This site poses a mixed chemical problem: greasy leucine, isoleucine and proline side chains lie near acidic and basic ones, so a partner has to cover hydrocarbon without stranding a charge. The target is a putative Se/S carrier protein-like domain-containing protein from Carboxydocella, and the binder is a nanobody. All structures and effects on binding here are a model's predictions, not measurements.

Target sequence: MIRELIKLKNFCCLVFSSAQQALAAEHIVDTRALPALIIPTPRIITASCGLSLKCRLEDEATVTAVLRAEGIEPEACYICTEGQLPVLKWKGT

Starting nanobody: QVQLVESGGGLVQAGGSLRLSCAASGFTGPPYYMAWYRQAPGKEREWVAAIFSDDGTAKYADSVKGRFTISRDNAKNTVYLQMNSLKPEDTAVYYCYVKSEGGYWGQGTQVTVSA

In silico complex, binder last:
Amino acid sequence: MIRELIKLKNFCCLVFSSAQQALAAEHIVDTRALPALIIPTPRIITASCGLSLKCRLEDEATVTAVLRAEGIEPEACYICTEGQLPVLKWKGT
Amino acid sequence: QVQLVESGGGLVQAGGSLRLSCAASGFTGPPYYMAWYRQAPGKEREWVAAIFSDDGTAKYADSVKGRFTISRDNAKNTVYLQMNSLKPEDTAVYYCYVKSEGGYWGQGTQVTVSA
């Protein structure tokens, strides 16, 4: 599970407004066994915080829905594709 | 059985240095993410620094950048926090956190920085 996510080259990157928010999200991932992984925010993404969540493209909607239900709104979501610049998928409110 | 053993805390004067260690054992897979957190009395636990095992990337909270350095010994599954130029505001219990298949916390080590 974690090894598969570590190797994933095409993924969604959820960025957060603070390290506190990112780590609260990581705690929820851990306790709810969500298919997501804390990573360093890719250097080419401008974000308020250097910690992000990585997940499969197909899992992003579920991961985001759970975070929102726990009161965490990610700053933005990017689609990261090997060999390409990240593409903004959505911005949080 | 996962075990995290923290050491290196103590009392130090402002401007001094300490080095914290966290020895991790009993993991079924290699640790992926190793981090230090701290908690001052009456405050929430806050993240201090992290190191990622796959590429050795280190990240730091703004309050400690340039003063603290996280590192690891690959052979021993040990993570270190070198704390330089310590301030009274750094006074806290420091916790080791390690993620592999699950997340695990150490017992904490007290760091006290006197004026």

Residues are numbered sequentially along each chain, with no antibody scheme. Every change is in the nanobody, and each mutant is made from, and compared with, the best design so far.

Is the K59I mutant going to bind the target worse?

Prediction: Yes, worse. The binder's Lys59, in CDR2, rests against the target's Pro40. With isoleucine the model finds no reliable docking, so perhaps a short, branched side chain cannot replace lysine's flexible reach.

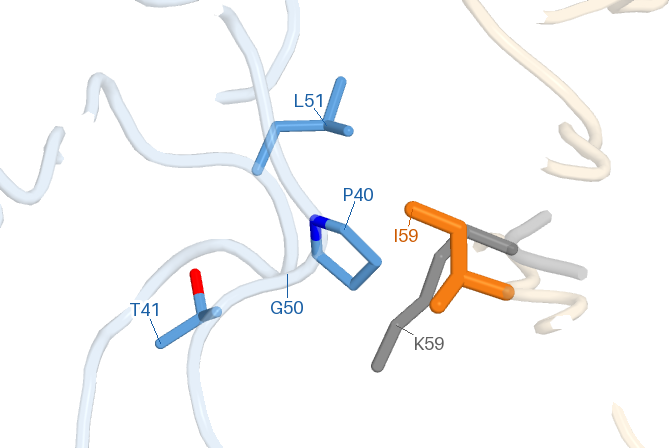
K59I near the target's Pro40 and Leu51, with the old side chain gray, the new one orange and target residues blue. These views use one predicted model apiece and draw its polar contacts as dashes; the discussion ignores those that don't recur across predictions.

Where does Y32E stand relative to the best design so far?

Prediction: Behind it. Tyr32, in CDR1, covers the target's Ile6, Leu37 and Ile38 and hydrogen-bonds to the Ile38 backbone. Glutamate leaves the docking uncertain, plausibly because it offers a charge to a greasy patch.

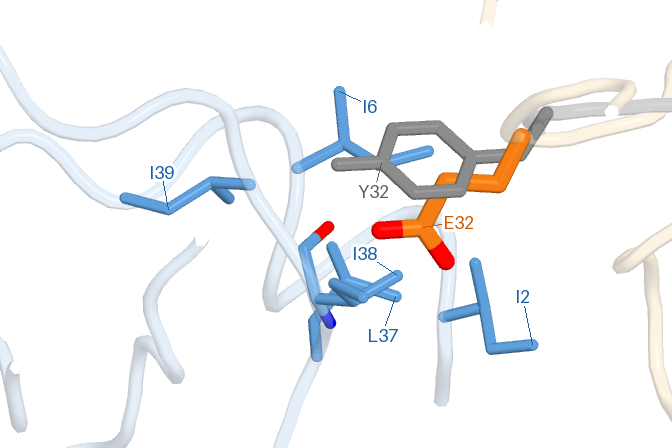
Y32E laid onto the earlier pose, near the target's Ile6, Leu37 and Ile38.

Is Y33I an upgrade for binding?

Prediction: No, it's a sideways move. Tyr33 of CDR1 leans on the target's Ile38, which isoleucine only grazes. The ring seems dispensable at this stage, but the change is not kept.

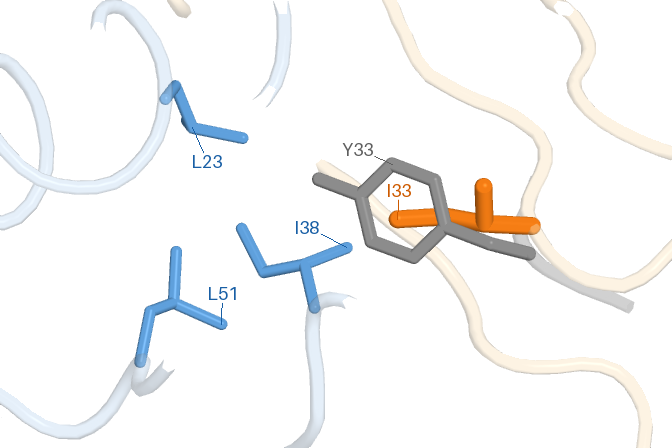
Y33I near the target's Leu23, Ile38 and Leu51.

Will K99N+G103N bind worse?

Prediction: Yes, worse. In CDR3, Lys99 forms salt bridges with the target's Glu26 and Asp30, and the Gly103 backbone hydrogen-bonds to Asp30. The mutant has no dependable placement. Losing the positive charge is a likely cause, though the two changes cannot be separated.

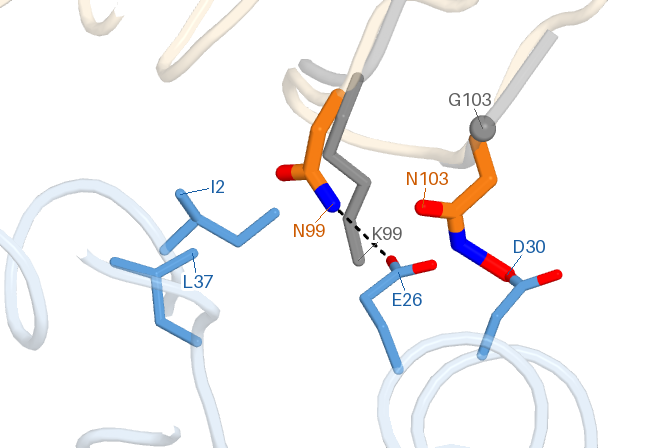
K99N+G103N near the target's Glu26 and Asp30.

How does F52Y compare with the best design so far?

Prediction: It falls behind. Phe52, in CDR2, nestles against the target's Ile38, Ile39, Pro40 and Leu51. Tyrosine adds only a hydroxyl, yet the binding mode becomes unclear. This nonpolar surface may offer that group neither room nor a partner.

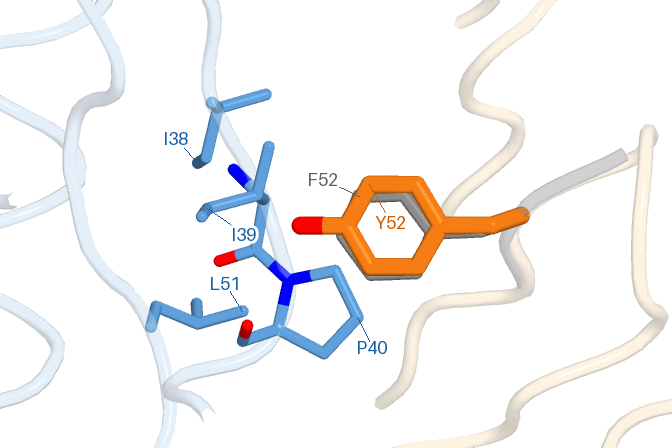
F52Y laid onto the earlier pose, near the target's Ile38, Ile39, Pro40 and Leu51.

Is Y32W an upgrade?

Prediction: No, it's a downgrade. Tryptophan stays aromatic, but the model cannot settle on a complex. Taken with Y32E, this suggests that tyrosine's particular size and its hydrogen bond suit the target's Ile6, Leu37 and Ile38 patch.

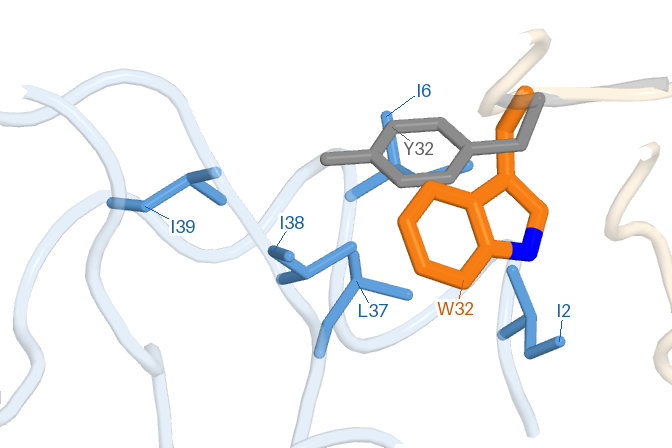
Y32W laid onto the earlier pose, near the target's Ile6, Leu37 and Ile38.

Is F52I going to bind worse?

Prediction: Yes, worse. Isoleucine is nonpolar like the phenylalanine it replaces, yet no trustworthy arrangement emerges. Shape apparently matters too against the target's Ile39, Pro40 and Leu51.

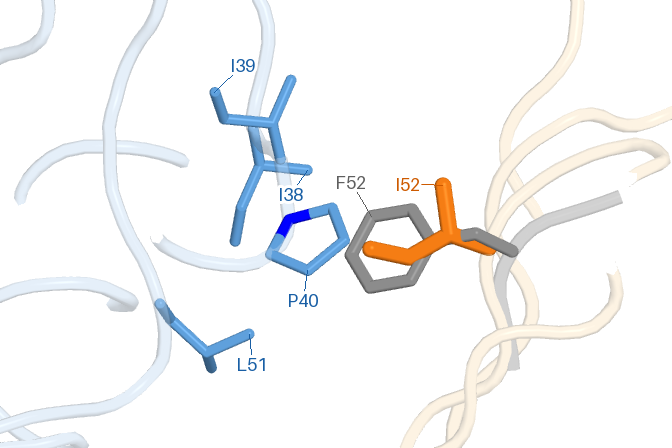
F52I laid onto the earlier pose, near the target's Ile39, Pro40 and Leu51.

Where does Y33V stand?

Prediction: Behind the best design so far. Valine replaces the ring that meets the target's Ile38, and the docking becomes doubtful. Since isoleucine is tolerated, valine may fall just below the bulk needed here.

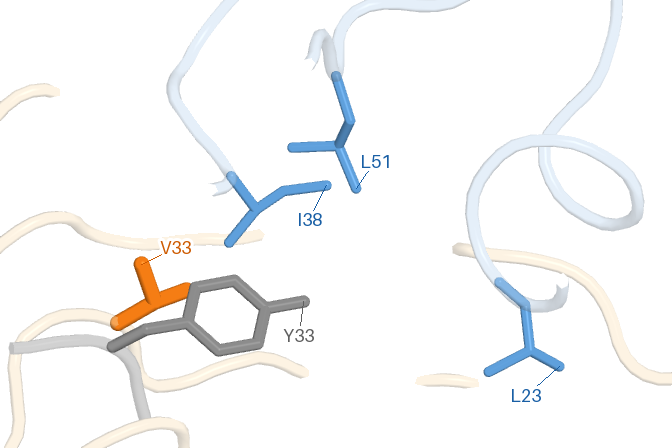
Y33V near the target's Leu23, Ile38 and Leu51.

Is D54E an upgrade for binding?

Prediction: Yes, a large one, and it is carried forward. This CDR2 residue only brushes the target's Ile6, whether aspartate or the longer glutamate. Elsewhere, the target's Glu26 gains a hydrogen bond from the binder's Tyr33 while losing its links to Tyr97 and Lys99, and the binder's Tyr37 leaves the target's Leu23. These contacts do not explain so large a gain.

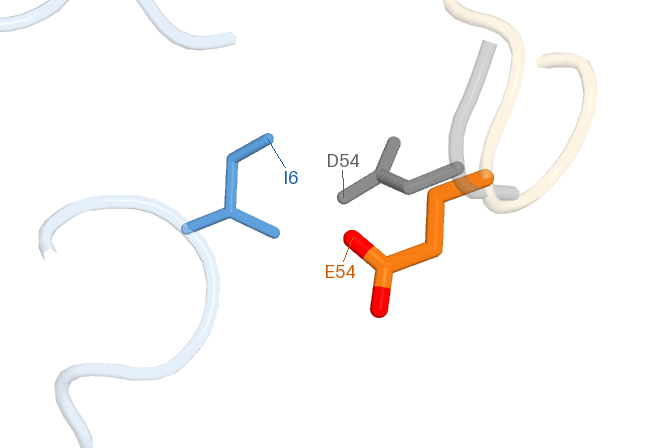
D54E near the target's Ile6.

Will T57V+K99R bind worse than the new best design?

Prediction: Yes, worse. Valine at CDR2 position 57 touches the target's Pro40 as threonine does. Lys99 meets the target's Ile2 and pairs with Asp30, whereas arginine pairs with Glu26 and merely rests on Asp30. The binder's Tyr97 and Gly103 regain hydrogen bonds, while Tyr33 loses its own. Neither change can be blamed alone.

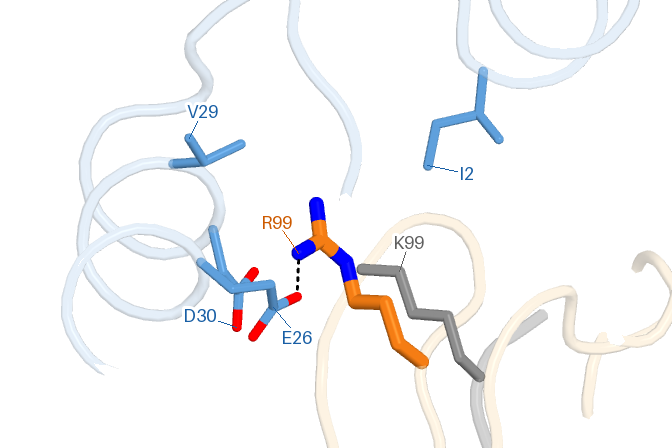
K99R near the target's Ile2, Glu26 and Asp30.

Where does F52L stand relative to the best design so far?

Prediction: Far behind. Phe52 now contacts the target's Ile39, Pro40 and Leu51, and with leucine the nanobody has no convincing position. In this setting, the smaller side chain may fill the space poorly.

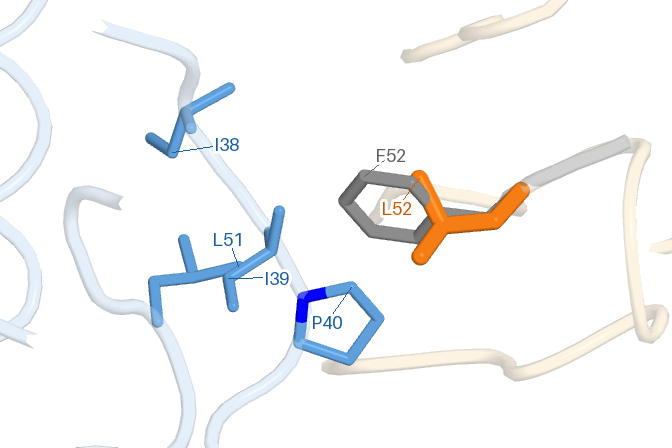
F52L laid onto the earlier pose, near the target's Ile39, Pro40 and Leu51.

Is F52V an upgrade?

Prediction: No, it's a steep downgrade. The docking is again unresolved. Valine is smaller still, and probably cannot span the target's Ile39, Pro40 and Leu51 as the ring does.

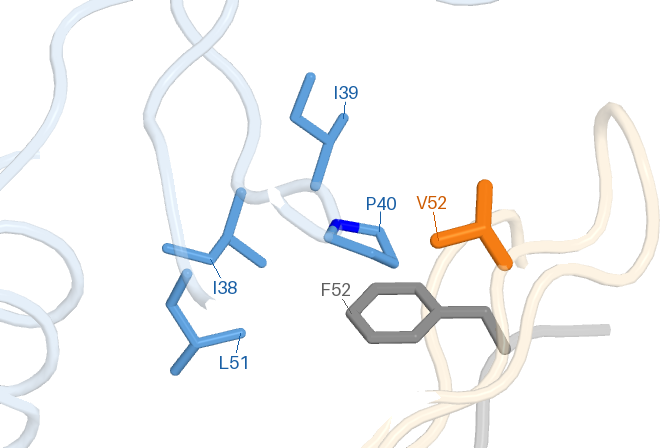
F52V near the target's Ile39, Pro40 and Leu51.

Is E101I going to bind worse?

Prediction: Yes, far worse. Glu101, in CDR3, lies against the target's Ile2, which isoleucine hardly reaches. That small loss seems insufficient as an explanation; removing a negative charge near the target's Arg3 may also matter.

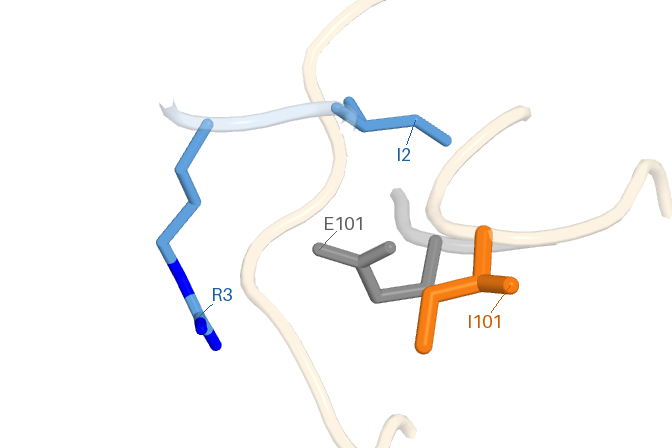
E101I near the target's Ile2 and Arg3.

How does G103K compare with the best design so far?

Prediction: It comes out ahead, and is kept. Gly103 has no lasting target contact by now, while lysine reaches the target's Asp30. The binder's Lys99 also recovers its salt bridge to Glu26. Extra positive charge plausibly suits this acidic stretch of helix.

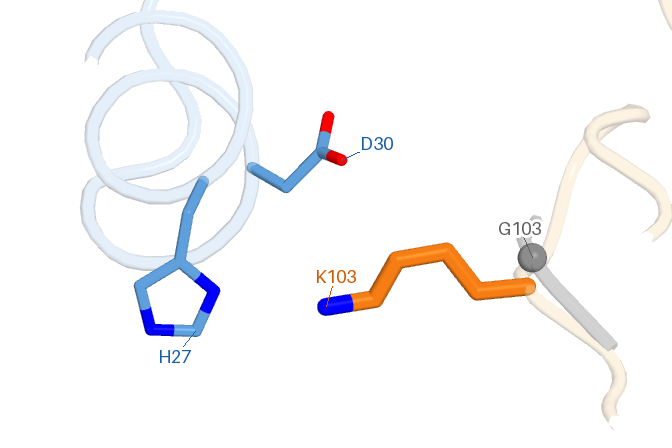
G103K near the target's His27 and Asp30.

Is T57V+S100I an upgrade?

Prediction: No, it's a large downgrade. Position 57 still meets the target's Pro40, and CDR3 position 100 only skims Ile2 before and after. The binder's Tyr33 loses some contact with the target's Glu26. Two hydroxyls are given up for no new contact, but the size of the drop is unexplained.

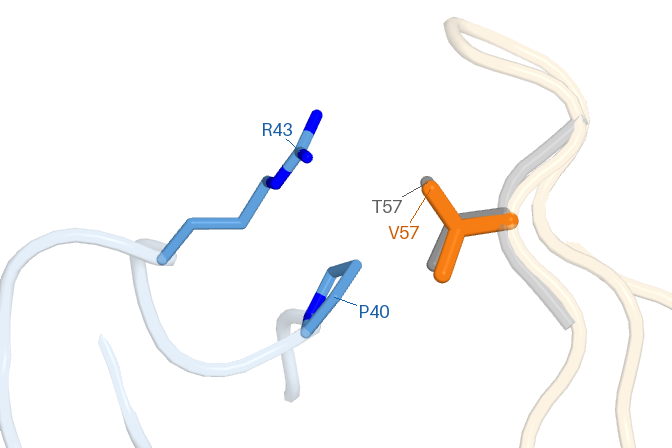
T57V near the target's Pro40 and Arg43.

Will K99R+K103S bind worse?

Prediction: Yes, far worse. Arg99 keeps lysine's contacts with the target's Ile2 and Asp30 but lacks the Glu26 salt bridge. Ser103 hydrogen-bonds to Asp30 but carries no charge, and the binder's Tyr32 slips off the target's Ile2. Weaker charge pairing may be responsible, through either change or both.

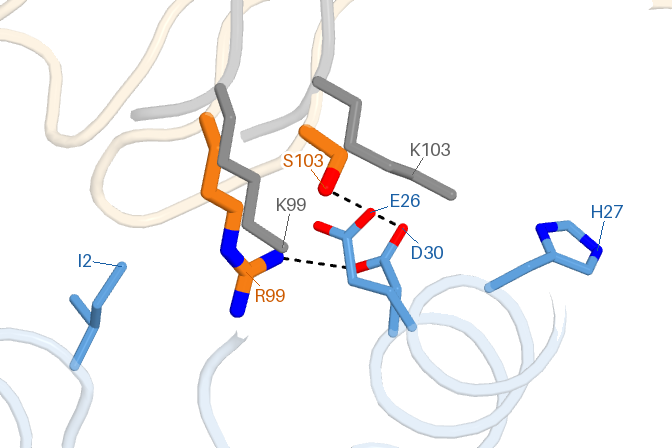
K99R+K103S near the target's Ile2, Glu26 and Asp30.

Where does G29F+F52L stand?

Prediction: Ahead of the best design so far, and both changes are carried forward. In CDR1, Gly29 has no steady contact, whereas phenylalanine lies against the target's Arg3. Leu52 retains the target's Ile39 and Pro40 but gives up Ile38 and Leu51.

The nanobody shifts: its Tyr32 leaves the target's Ile2, and its Tyr33 moves from Glu26 onto Ile39, Pro40 and Leu51. Tyr33 thus seems to take over some of the work of Phe52. F52L alone fares badly in an earlier design, so its effect appears to depend on context, and G29F is never tested alone.

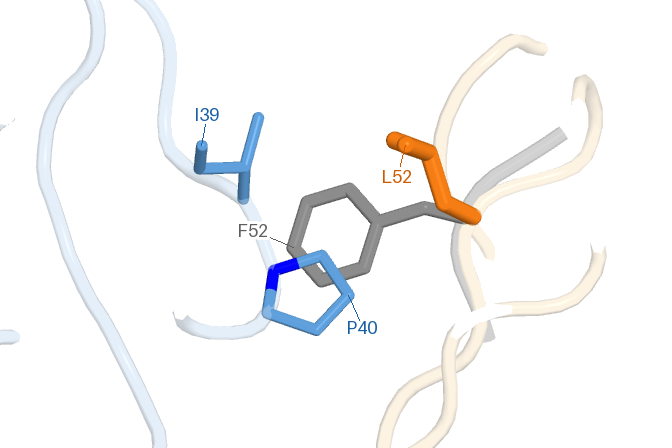
F52L near the target's Ile39 and Pro40, with the old binder laid onto the new pose.

Is K59H an upgrade for binding?

Prediction: No, it's a downgrade. Lys59 now stretches along the target's Pro40, Arg43 and Gly50, while histidine keeps only Pro40. The binder's Gly56 loses its backbone hydrogen bond to Arg43, and its Tyr33 leaves Leu51. New framework contacts, such as Tyr37 with the target's Leu51, evidently do not compensate. As with K59I, lysine's length seems to count.

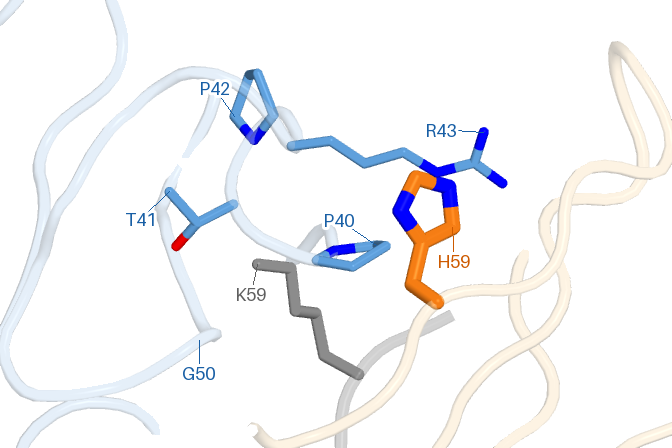
K59H near the target's Pro40, Arg43 and Gly50.

Is L52I going to bind worse?

Prediction: Yes, far worse. Leu52 sits against the target's Ile39 and Pro40, and its isomer yields no credible docking. Branching next to the backbone may be the trouble, since isoleucine and valine lose out here whenever they are tried.

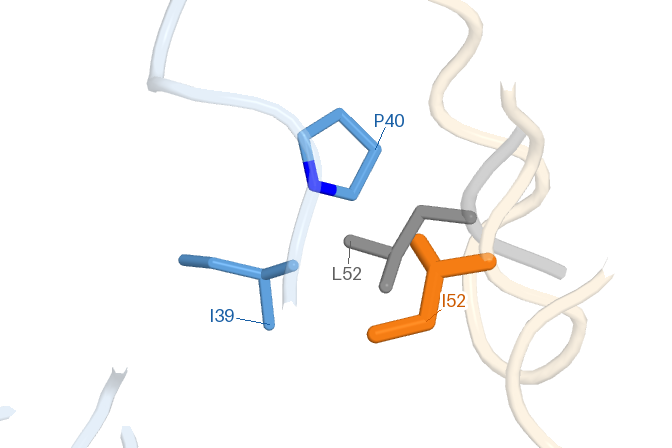
L52I near the target's Ile39 and Pro40.

The best design overall carries G29F+F52L+D54E+G103K. It is predicted to bind far better than the starting nanobody, and its interface is modelled with confidence.

Final nanobody: QVQLVESGGGLVQAGGSLRLSCAASGFTFPPYYMAWYRQAPGKEREWVAAILSEDGTAKYADSVKGRFTISRDNAKNTVYLQMNSLKPEDTAVYYCYVKSEGKYWGQGTQVTVSA

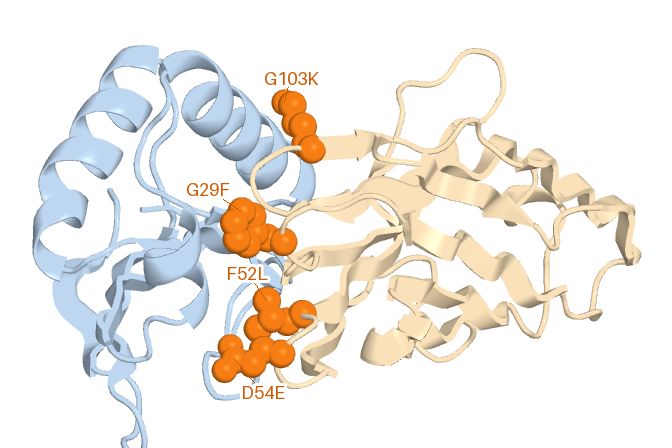
The final complex, with the target pale blue, the binder pale orange and side chains that differ from the start as orange spheres.

What does this target want from a binder?

The predictions favor close-fitting cover for its greasy center. The binder's Tyr32 lies on the target's Ile6 and Leu37 and hydrogen-bonds to the Ile38 backbone, while Tyr33 and Leu52 share Ile39 and Pro40. Position 52 favors phenylalanine in the earlier designs and succeeds as leucine only alongside Phe29, which rests on the target's Arg3. From the framework, Tyr37 and Trp47 cover the target's Leu23 and Leu51, and the long Lys59 of CDR2 runs along Pro40 and Arg43.

Around that center, the predictions favor complementary charges. In the final model, the binder's Lys99 pairs with the target's Glu26 and Asp30, Lys103 with Asp30, Glu101 with Arg3, and Glu54 with Lys9.

They disfavor isoleucine, valine or tyrosine at binder position 52, glutamate or tryptophan at 32, valine at 33, shorter side chains at 59, and isoleucine at 101. Mutants that replace Lys99 or Thr57 also fall behind, though always with a second change that could be responsible.